On one strand of the target, a phenylalanine offers an aromatic, nonpolar surface in a neighborhood that also holds lysine, aspartate and glutamate side chains. The target is a LytR/AlgR family response regulator transcription factor from Aliarcobacter, and the sequence shown may be only one domain of it. The binder is a nanobody.

Target sequence: MNLKKILQRISIYKEEKNISKKILGKVSDKIYLVETDEIFYIKADLDEIIIRTKDNFVYAKKKIGDIEEILKDKNFFRVHRSYIVNVDKIKSIKSIEQSKLEIFFNGIDEFIVSSKDGAKDFREYLDKKSI

Starting nanobody: QVQLVESGGGLVQTGDSLRLSCAASGRTSSILRMGWFRQAPGKERELVAAIRAGGGSTYYADFAKGRFTISRDNAKNMLYLRMSSLKPEDTAVYYCAAFASDGALYGDNEFNYWGQGTQVTVSS

Predicted complex (target, then binder):
Amino acid sequence: MNLKKILQRISIYKEEKNISKKILGKVSDKIYLVETDEIFYIKADLDEIIIRTKDNFVYAKKKIGDIEEILKDKNFFRVHRSYIVNVDKIKSIKSIEQSKLEIFFNGIDEFIVSSKDGAKDFREYLDKKSI
Amino acid sequence: QVQLVESGGGLVQTGDSLRLSCAASGRTSSILRMGWFRQAPGKERELVAAIRAGGGSTYYADFAKGRFTISRDNAKNMLYLRMSSLKPEDTAVYYCAAFASDGALYGDNEFNYWGQGTQVTVSS
């Protein structure tokens, strides 16, 4: 096997390994495959989750704990029993009363309020990353 | 940015039917889910039924299954709860609620907009 073929195999292998995990969901009556880097946050909503992307709210029939496990190797953090945030999408974080955090994102207008325990854990996580 | 007004409550007898209505106004396009809650005296507020704003997917508490029907008229921005086979234990204040994707998002399957409630009383 010549060097050119070896380099092609390495490039294909890296591309396969870089395949983003995709989450199947719905927007209205259309099926949507959500790339993890499109996600701002995930909300538990009764028996479903809502995945927030730039322009959409994507519904999936999953428990928030299961999606947390799927995303464990990505820069996602559970800041509330009902919310997982994409740390890479955070614009700013504001400390508020009762040791909670307000979490703001680039490109969407809503913001998430952590739980007290979620805020404690998230502060520890951020301290380890020298943020 | 969303206002909700309930109507249709009242005094009825065991076995009767009643339809509750909720008019939504304001930025209704931001609403993702609507629902009905109820609260009896001395009890915690509990979810009765919920529906996606675009319709289709519904959720019912166990006590409501088979007796209550949630529906929405998107053209009129109306939410309904048809209650049949009413029992004295259905006596409560019924609240219309909405989850809208705006502002501060608190957790816990929270509906962030609420009506003032409408009393339903079911006599024996």
């Amino acid at each position: 096997m010549n060097l050119k073929k070896i380099l092609q195999r390495i490039s294909i292998y890296k591309e396969e390994k870089n395949i983003s995990k995709k989450i199947l969901g719905k927007v209205s009556d259309k099926i949507y495959l959500v790339e993890t880097d499109e996600i701002f946050y995930i909300k538990a909503d009764l028996d479903e989750i809502i995945i927030r992307t730039k322009d959409n709210f994507v519904y999936a029939k999953k428990k928030i704990g299961d999606i947390e496990e799927i995303l464990k190797d990505k820069n996602f953090f559970r800041v509330h029993r009902s919310y997982i945030v994409n740390v890479d999408k955070i614009k700013s974080i504001k400390s508020i009363e009762q040791s909670k955090l307000e979490i703001f994102f680039n490109g969407i207008d809503e913001f998430i309020v952590s739980s007290k325990d979620g805020a404690k854990d998230f502060r520890e996580y951020l301290d380890k990353k020298s943020i | 940015q969303v206002q909700l007004v309930e109507s249709g409550g009242g005094l009825v007898q065991t076995g009767d039917s009643l339809r509750l209505s909720c008019a939504a106004s304001g930025r209704t396009s931001s609403i993702l889910r609507m629902g009905w809650f109820r609260q009896a005296p001395g009890k915690e507020r509990e979810l009765v039924a919920a529906i996606r704003a675009g319709g289709g997917s519904t959720y019912y508490a166990d006590f409501a299954k088979g007796r209550f029907t949630i529906s929405r008229d998107n053209a009129k921005n109306m939410l309904y709860l048809r209650m049949s086979s009413l029992k004295p234990e259905d006596t409560a204040v019924y609240y219309c609620a909405a989850f809208a994707s705006d502002g501060a998002l608190y957790g816990d399957n929270e509906f962030n907009y609420w009506g003032q409630g409408t009393q339903v009383t079911v006599s024996s």

Numbering runs sequentially along each chain as shown, so nanobody positions do not follow an antibody numbering scheme. The phenylalanine is target F57. Nearby strands carry Y41, K43, D45, E48, Y59, H80 and Y83, together with the run F111, I112 and V113; loops add L46, D47, R81, D109 and E110.

Structures and outcomes alike come from a structure prediction model, not from measurement, and real binding may differ. Each mutant is compared with the working design, the best one so far, and its substitutions are carried forward only if it ranks higher.

## L32G

The first substitution replaces L32, in CDR1 of the nanobody, with glycine. The starting design has no settled placement on the target, so no contacts can be read for L32.

The mutant is predicted to bind more weakly, and the starting nanobody remains the working design. Its placement is still unsettled, so there are no new contacts to describe. Glycine removes a nonpolar side chain, which may cost the loop some of its ability to bury against a protein surface.

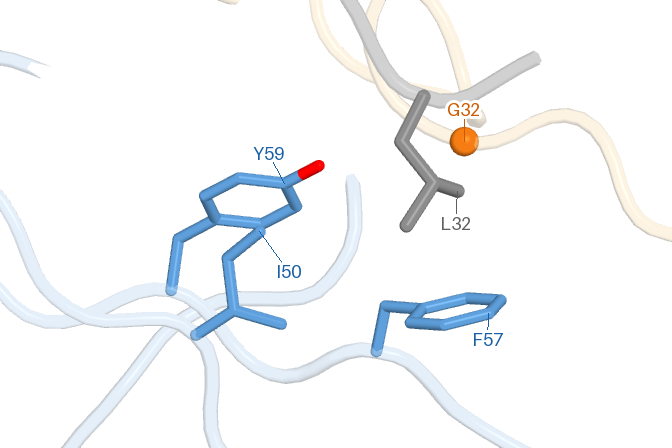
Close-up of L32G near target residues I50, F57 and Y59, with the old side chain in gray, the new one in orange and the target's residues in blue. Here and below, any dashes link polar atoms that lie close in one sampled model; a bond that most other predictions lack is treated as absent in the text.

## G107S/D108Y

Two neighboring CDR3 residues change together: G107 becomes serine and D108 becomes tyrosine. In the working design neither has a contact that can be trusted.

This mutant also ranks lower, and neither substitution is kept. The model again finds no dependable placement, so the contacts cannot explain the result or divide it between the two positions. Chemically, the pair adds a small polar group and exchanges an acid for a large aromatic ring.

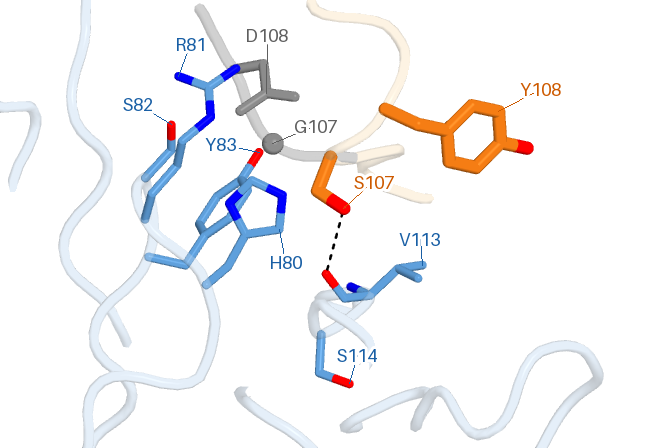
Close-up of G107S and D108Y near target residues H80, R81, S82, Y83, V113 and S114.

## S101V

S101, also in CDR3, is replaced by valine. The serine is small and polar, and its surroundings in the working design are as uncertain as those of the earlier positions.

The modelled interaction gets much stronger, and V101 enters the working design. The complex now has a definite arrangement in which V101 lies against target F57 and E110. A likely reason is that valine's nonpolar side chain suits the aromatic face of F57 better than serine's hydroxyl does.

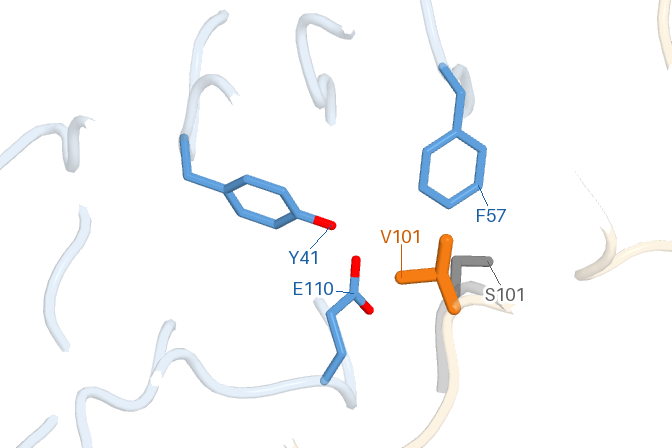
Close-up of S101V near target residues Y41, F57 and E110.

## G54N/L105I

This mutant pairs G54N in CDR2 with L105I in CDR3. G54 only grazes target S28. L105 is far more engaged: it touches Y41, Y83, E110 and I112, and its backbone hydrogen-bonds with the backbone of F111 and V113.

The mutant is predicted to bind more weakly, so G54 and L105 stay. N54 makes only slight contact with V27, S28 and Y59. I105 keeps the backbone bonds and most of its neighbors, but exchanges Y41 for K43. Elsewhere, nanobody S57 loses its hydrogen bond to E48. These modest differences do not show which substitution is responsible.

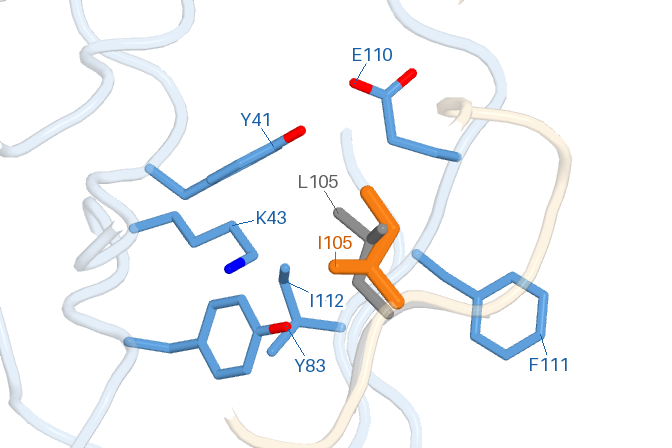
Close-up of L105I near target residues Y41, K43, Y83, E110, F111 and I112.

## G103L/G107I

Two CDR3 glycines receive branched nonpolar side chains, G103L and G107I. G103 pairs through its backbone with the backbone of target F111, while the backbone of G107 hydrogen-bonds to Y83.

The mutant ranks lower, and both glycines are retained. L103 reaches D109 and keeps the F111 bond. I107 bonds through its backbone to H80 instead and touches H80, Y83, V113 and S114. The whole nanobody shifts: R33 gains a salt bridge with E48, but D108 loses its own with R81, and L105 leaves I112. Isoleucine may be too bulky for position 107 without such a shift, though the pair cannot isolate its effect.

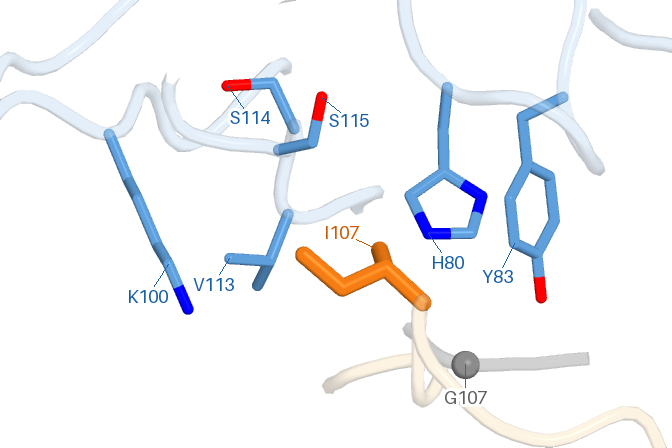
Close-up of G107I near target residues H80, Y83, K100, V113, S114 and S115.

## G103R

Here G103 alone changes, to arginine. The glycine's listed contact is its backbone pairing with target F111.

The mutant ranks about level with the working design, which therefore stays as it was. R103 preserves the backbone pairing, and its side chain makes no listed contact of its own. Elsewhere, nanobody R33 forms a salt bridge with E48 and meets D45, and nanobody Y59 touches L46. Because the interaction at F111 runs through the backbone, a change of side chain may matter little to it here.

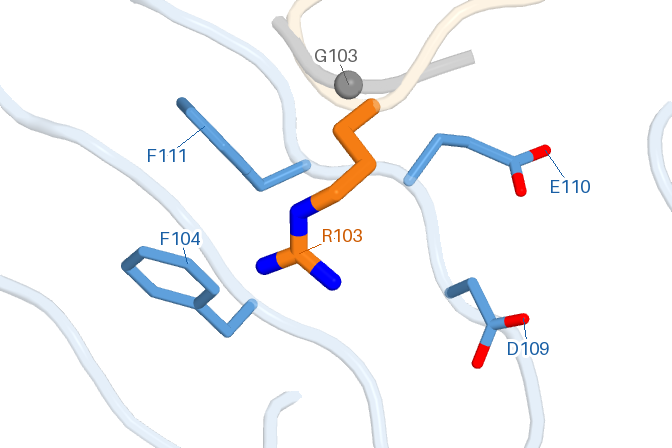
Close-up of G103R near target residues F104, D109, E110 and F111.

## S57R/Y106R

Two arginines are introduced, S57R in CDR2 and Y106R in CDR3. S57 hydrogen-bonds to target E48, and Y106 rests against V113.

The predicted strength of binding is essentially unchanged, and neither arginine is carried forward. R57 forms salt bridges with D47 and E48 but also lies close to K61, which has the same charge. R106 still touches V113, and its backbone bonds to H80. The attraction to the two acids may be offset in part by repulsion from K61, although the paired change leaves this uncertain.

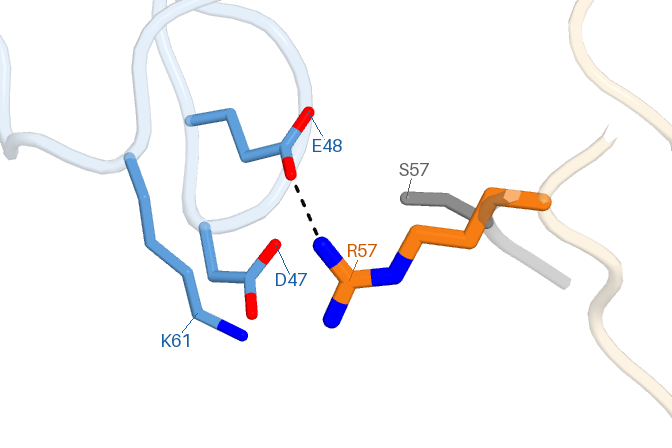
Close-up of S57R near target residues D47, E48 and K61.

## G103R/G107A

G103R returns, now with G107A. In the working design G103 pairs with the backbone of F111, and the backbone of G107 bonds to Y83.

This mutant is predicted to bind much more tightly, and both substitutions join the working design. R103 keeps its backbone pairing. A107 touches H80 and Y83, and its backbone bonds to H80 and pairs with that of V113. Nanobody L47 and Y59 now reach L46, although D108 gives up its salt bridge with R81. Since G103R alone changes little, the gain probably depends on A107, either by itself or in combination; its small methyl group adds nonpolar contact with little bulk.

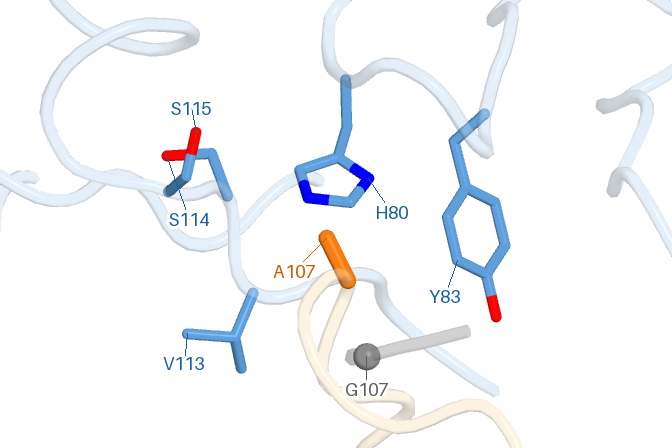
Close-up of G107A near target residues H80, Y83, V113, S114 and S115.

## F99W/L105V

F99W enlarges one CDR3 aromatic, while L105V trims an aliphatic side chain. F99 touches target K43. L105 touches Y41 and E110 and pairs through its backbone with F111 and V113.

The modelled interaction gets much weaker, and the working design keeps F99 and L105. The mutant has no reliable placement, so neither W99 nor V105 can be assigned contacts. Changing the size of two side chains at once may upset the fit of CDR3, but their separate effects are unknown.

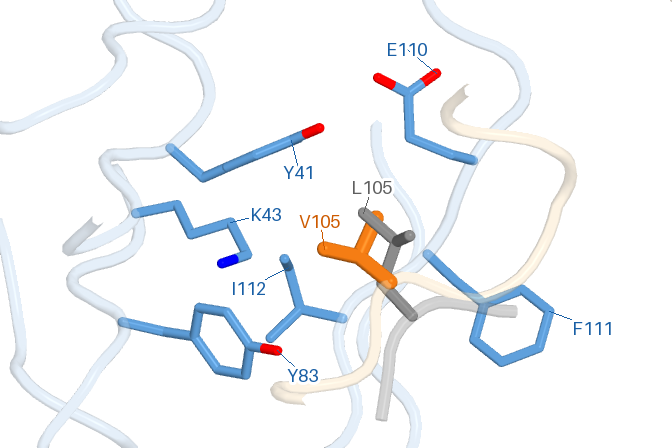
Close-up of L105V near target residues Y41, K43, Y83, E110, F111 and I112.

## S57A/L105A

Both substitutions are to alanine, S57A in CDR2 and L105A in CDR3. In the working design S57 is only marginally in contact with target E48 and K61, whereas L105 meets Y41 and E110 and pairs with the backbone of F111 and V113.

The mutant ranks far lower, and neither alanine is kept. Its position on the target is again undetermined. Alanine offers much less nonpolar surface than leucine, so the loss at 105 is a plausible contributor, but S57A is not tested separately.

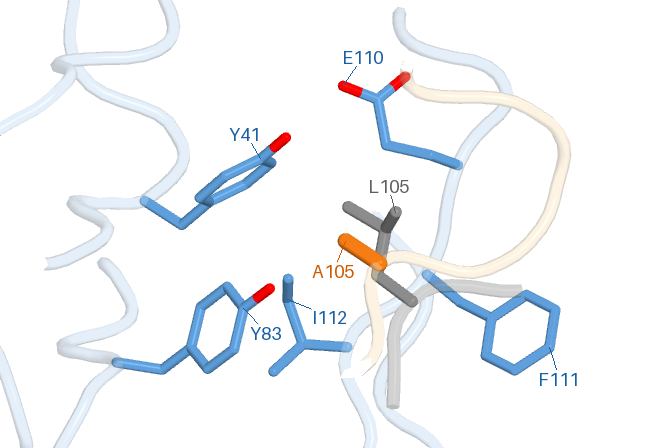
Close-up of L105A near target residues Y41, Y83, E110, F111 and I112.

## V101A/R103G

V101A shortens a side chain that touches target F57 and E110. R103G restores the glycine at a position whose listed contact is backbone pairing with F111.

The mutant is predicted to bind more weakly, so V101 and R103 remain. A101 still meets F57 but no longer E110, while G103 keeps the backbone pairing. Farther away, nanobody L47 loses L46 and Y59 loses D47. Alanine's smaller nonpolar surface could account for part of the decline, with the share due to R103G unresolved.

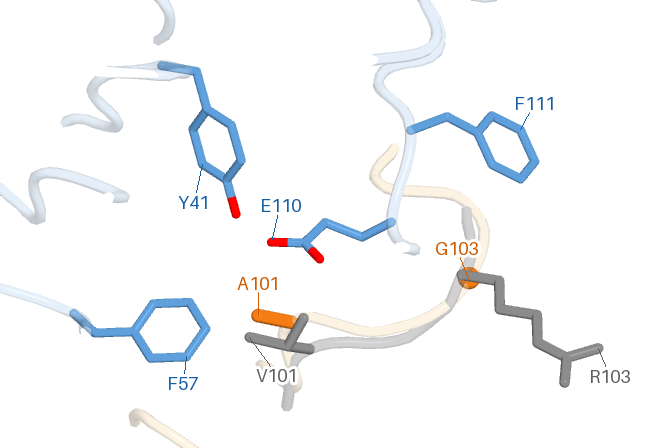
Close-up of V101A and R103G near target residues Y41, F57, E110 and F111.

## R103M

A single substitution exchanges R103 for methionine, replacing a positive charge with a neutral, nonpolar chain. R103 pairs through its backbone with target F111.

Predicted binding is much weaker, and R103 stays in the working design. M103 keeps the pairing and newly touches D109. L105 gains contact with Y83, while nanobody Y59 loses D47. A nonpolar chain may be a poor partner for the charged D109, but these contacts do not explain so large a drop.

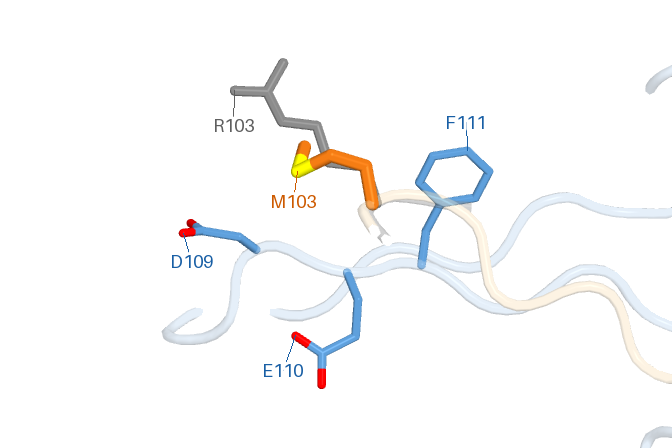
Close-up of R103M near target residues D109, E110 and F111.

## R52K/L105V

R52K keeps a positive charge in CDR2, and L105V shortens the CDR3 side chain. R52 forms a salt bridge with target E48 and lies against Y59. L105 touches Y41 and E110, with backbone pairing to F111 and V113.

This mutant ranks far lower, leaving R52 and L105 in place. K52 forms salt bridges with both D47 and E48 but loses Y59. V105 touches K43, Y83, E110, F111 and I112, yet no longer pairs with V113. The nanobody shifts, and its R33, L47 and Y59 all lose L46. Retaining charge at position 52 is evidently not enough to preserve this arrangement, though the cause cannot be assigned to one substitution.

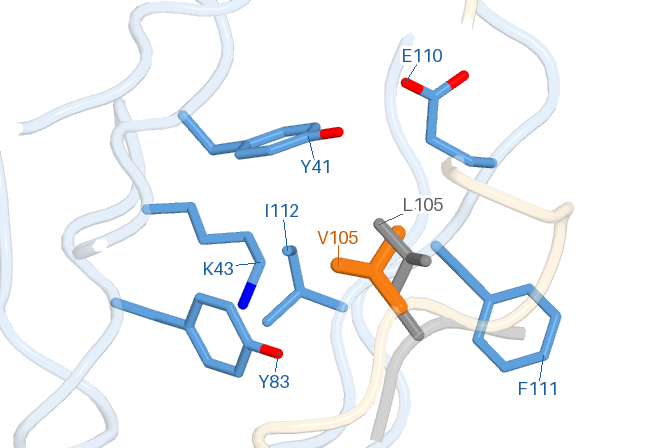
Close-up of L105V near target residues Y41, K43, Y83, E110, F111 and I112.

## L32I/Y106D

L32I reshapes a nonpolar side chain in CDR1, and Y106D puts an acid in CDR3. L32 touches target I50 and F57, and its backbone bonds to Y59. Y106 rests against V113.

The modelled interaction becomes much weaker, and both original residues are retained. I32 keeps F57 and the bond to Y59 but loses I50. D106 scarcely meets V113. Nanobody E110 also loses its salt bridge with R81, while D108 gains one with K100. A short, charged aspartate is probably a poor match for nonpolar V113, but L32I may contribute as well.

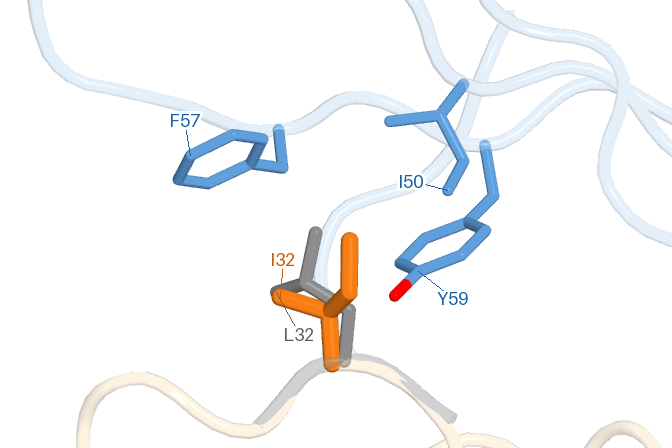
Close-up of L32I near target residues I50, F57 and Y59.

## A50I/S57Y

Two CDR2 side chains grow, A50I and S57Y. A50 has slight contact with target L46, and S57 has similarly slight contact with E48 and K61.

The mutant is predicted to bind much more weakly, so the smaller residues stay. I50 finds no lasting partner on the target. Y57 touches L46 and D47, but nanobody Y59 loses those same two residues and L47 loses L46. The added bulk may displace these neighbors, though the two substitutions cannot be separated.

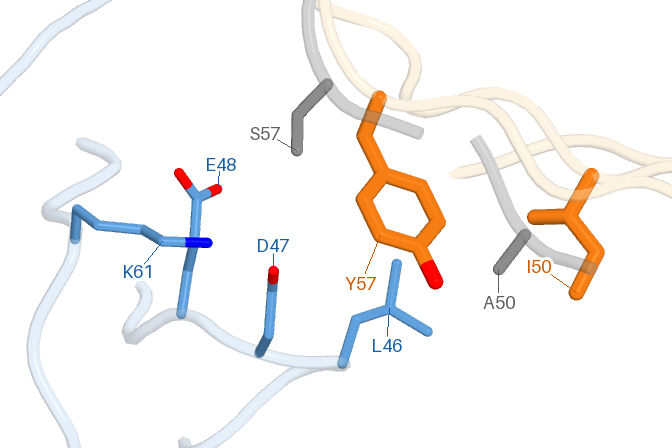
Close-up of A50I and S57Y near target residues L46, D47, E48 and K61.

## R52N/L105I

R52N replaces a charged CDR2 side chain with a shorter, neutral polar one. L105I exchanges one aliphatic residue for another of equal size. R52 has a salt bridge with target E48 and touches Y59; L105 meets Y41 and E110 and pairs with F111 and V113.

The mutant ranks higher, and both substitutions enter the working design. N52 hydrogen-bonds to E48 and touches D45 and L46. I105 keeps its earlier contacts and adds Y83 and I112. A50 and A53 also gain contacts, although L47 and nanobody Y59 lose L46. Isoleucine probably suits this largely nonpolar pocket, but how much of the gain belongs to N52 is unknown.

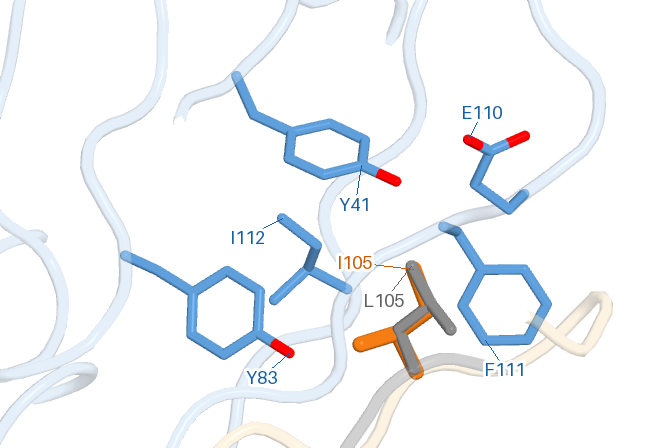
Close-up of L105I near target residues Y41, Y83, E110, F111 and I112.

## R33L/V101P

R33L removes a positive charge from CDR1, and V101P puts proline in CDR3. R33 forms a salt bridge with target D45 and touches L46, despite lying close to the like-charged K43. V101 touches F57 and E110.

The mutant is predicted to bind much more weakly, and the working design is unchanged. L33 still touches L46 but cannot form the salt bridge, while P101 keeps both of V101's neighbors. N52 and A53 lose their contacts with D45. Loss of the charge attraction to D45 is a plausible reason, though proline's effect is not isolated.

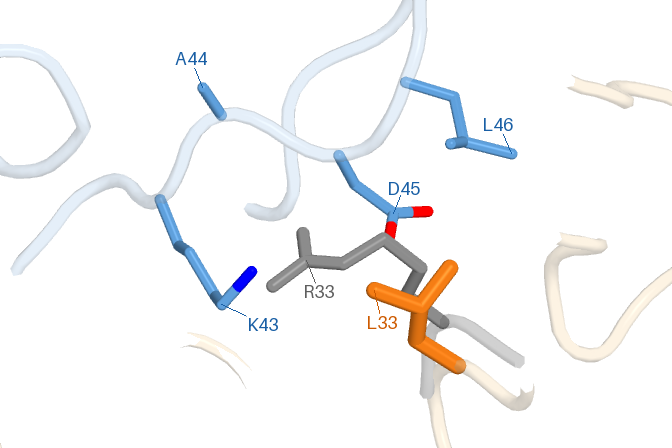
Close-up of R33L near target residues K43, A44, D45 and L46.

## The final design and what the target favors

The overall best is the R52N/L105I mutant, which also carries S101V, G103R and G107A. It is predicted to bind much more tightly than the starting nanobody.

Final nanobody: QVQLVESGGGLVQTGDSLRLSCAASGRTSSILRMGWFRQAPGKERELVAAINAGGGSTYYADFAKGRFTISRDNAKNMLYLRMSSLKPEDTAVYYCAAFAVDRAIYADNEFNYWGQGTQVTVSS

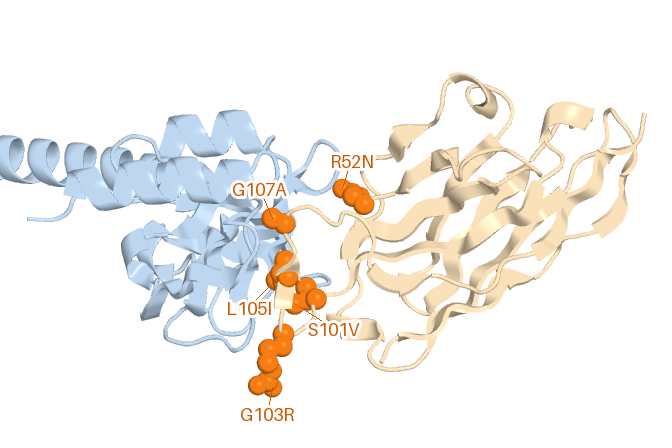
The whole final complex, with the target in pale blue, the nanobody in pale orange and the side chains that differ from the start shown as orange spheres.

The predictions favor a nonpolar CDR3 center. Position 101 wants valine beside F57 and E110: its gain over serine is isolated, while alanine and proline appear only in weaker pairs. Position 105 wants a full-sized aliphatic side chain among Y41, Y83 and I112, with its backbone paired to F111 and V113. Isoleucine succeeds with R52N but not with G54N, so its value depends on context; valine and alanine occur only in much weaker pairs.

Position 107 favors alanine near H80 and Y83, and bulky isoleucine is best avoided. At 103, arginine is preferred to methionine, although the contacts do not say why. Y106 supplies contact with V113 that a short acid largely loses, while E110 of the nanobody offers a negative charge to R81.

In CDR1, L32 provides nonpolar contact with I50, and R33 supplies a positive charge for D45. In CDR2, N52 offers polar contact with E48, while small residues at 50 and 57 appear safer than large ones. Several of these preferences rest on paired substitutions and remain tentative. Overall, the predictions favor nonpolar side chains against F57 and the Y41, Y83 and I112 surface, charges matched to D45 and R81, and little added bulk where the loops already lie close.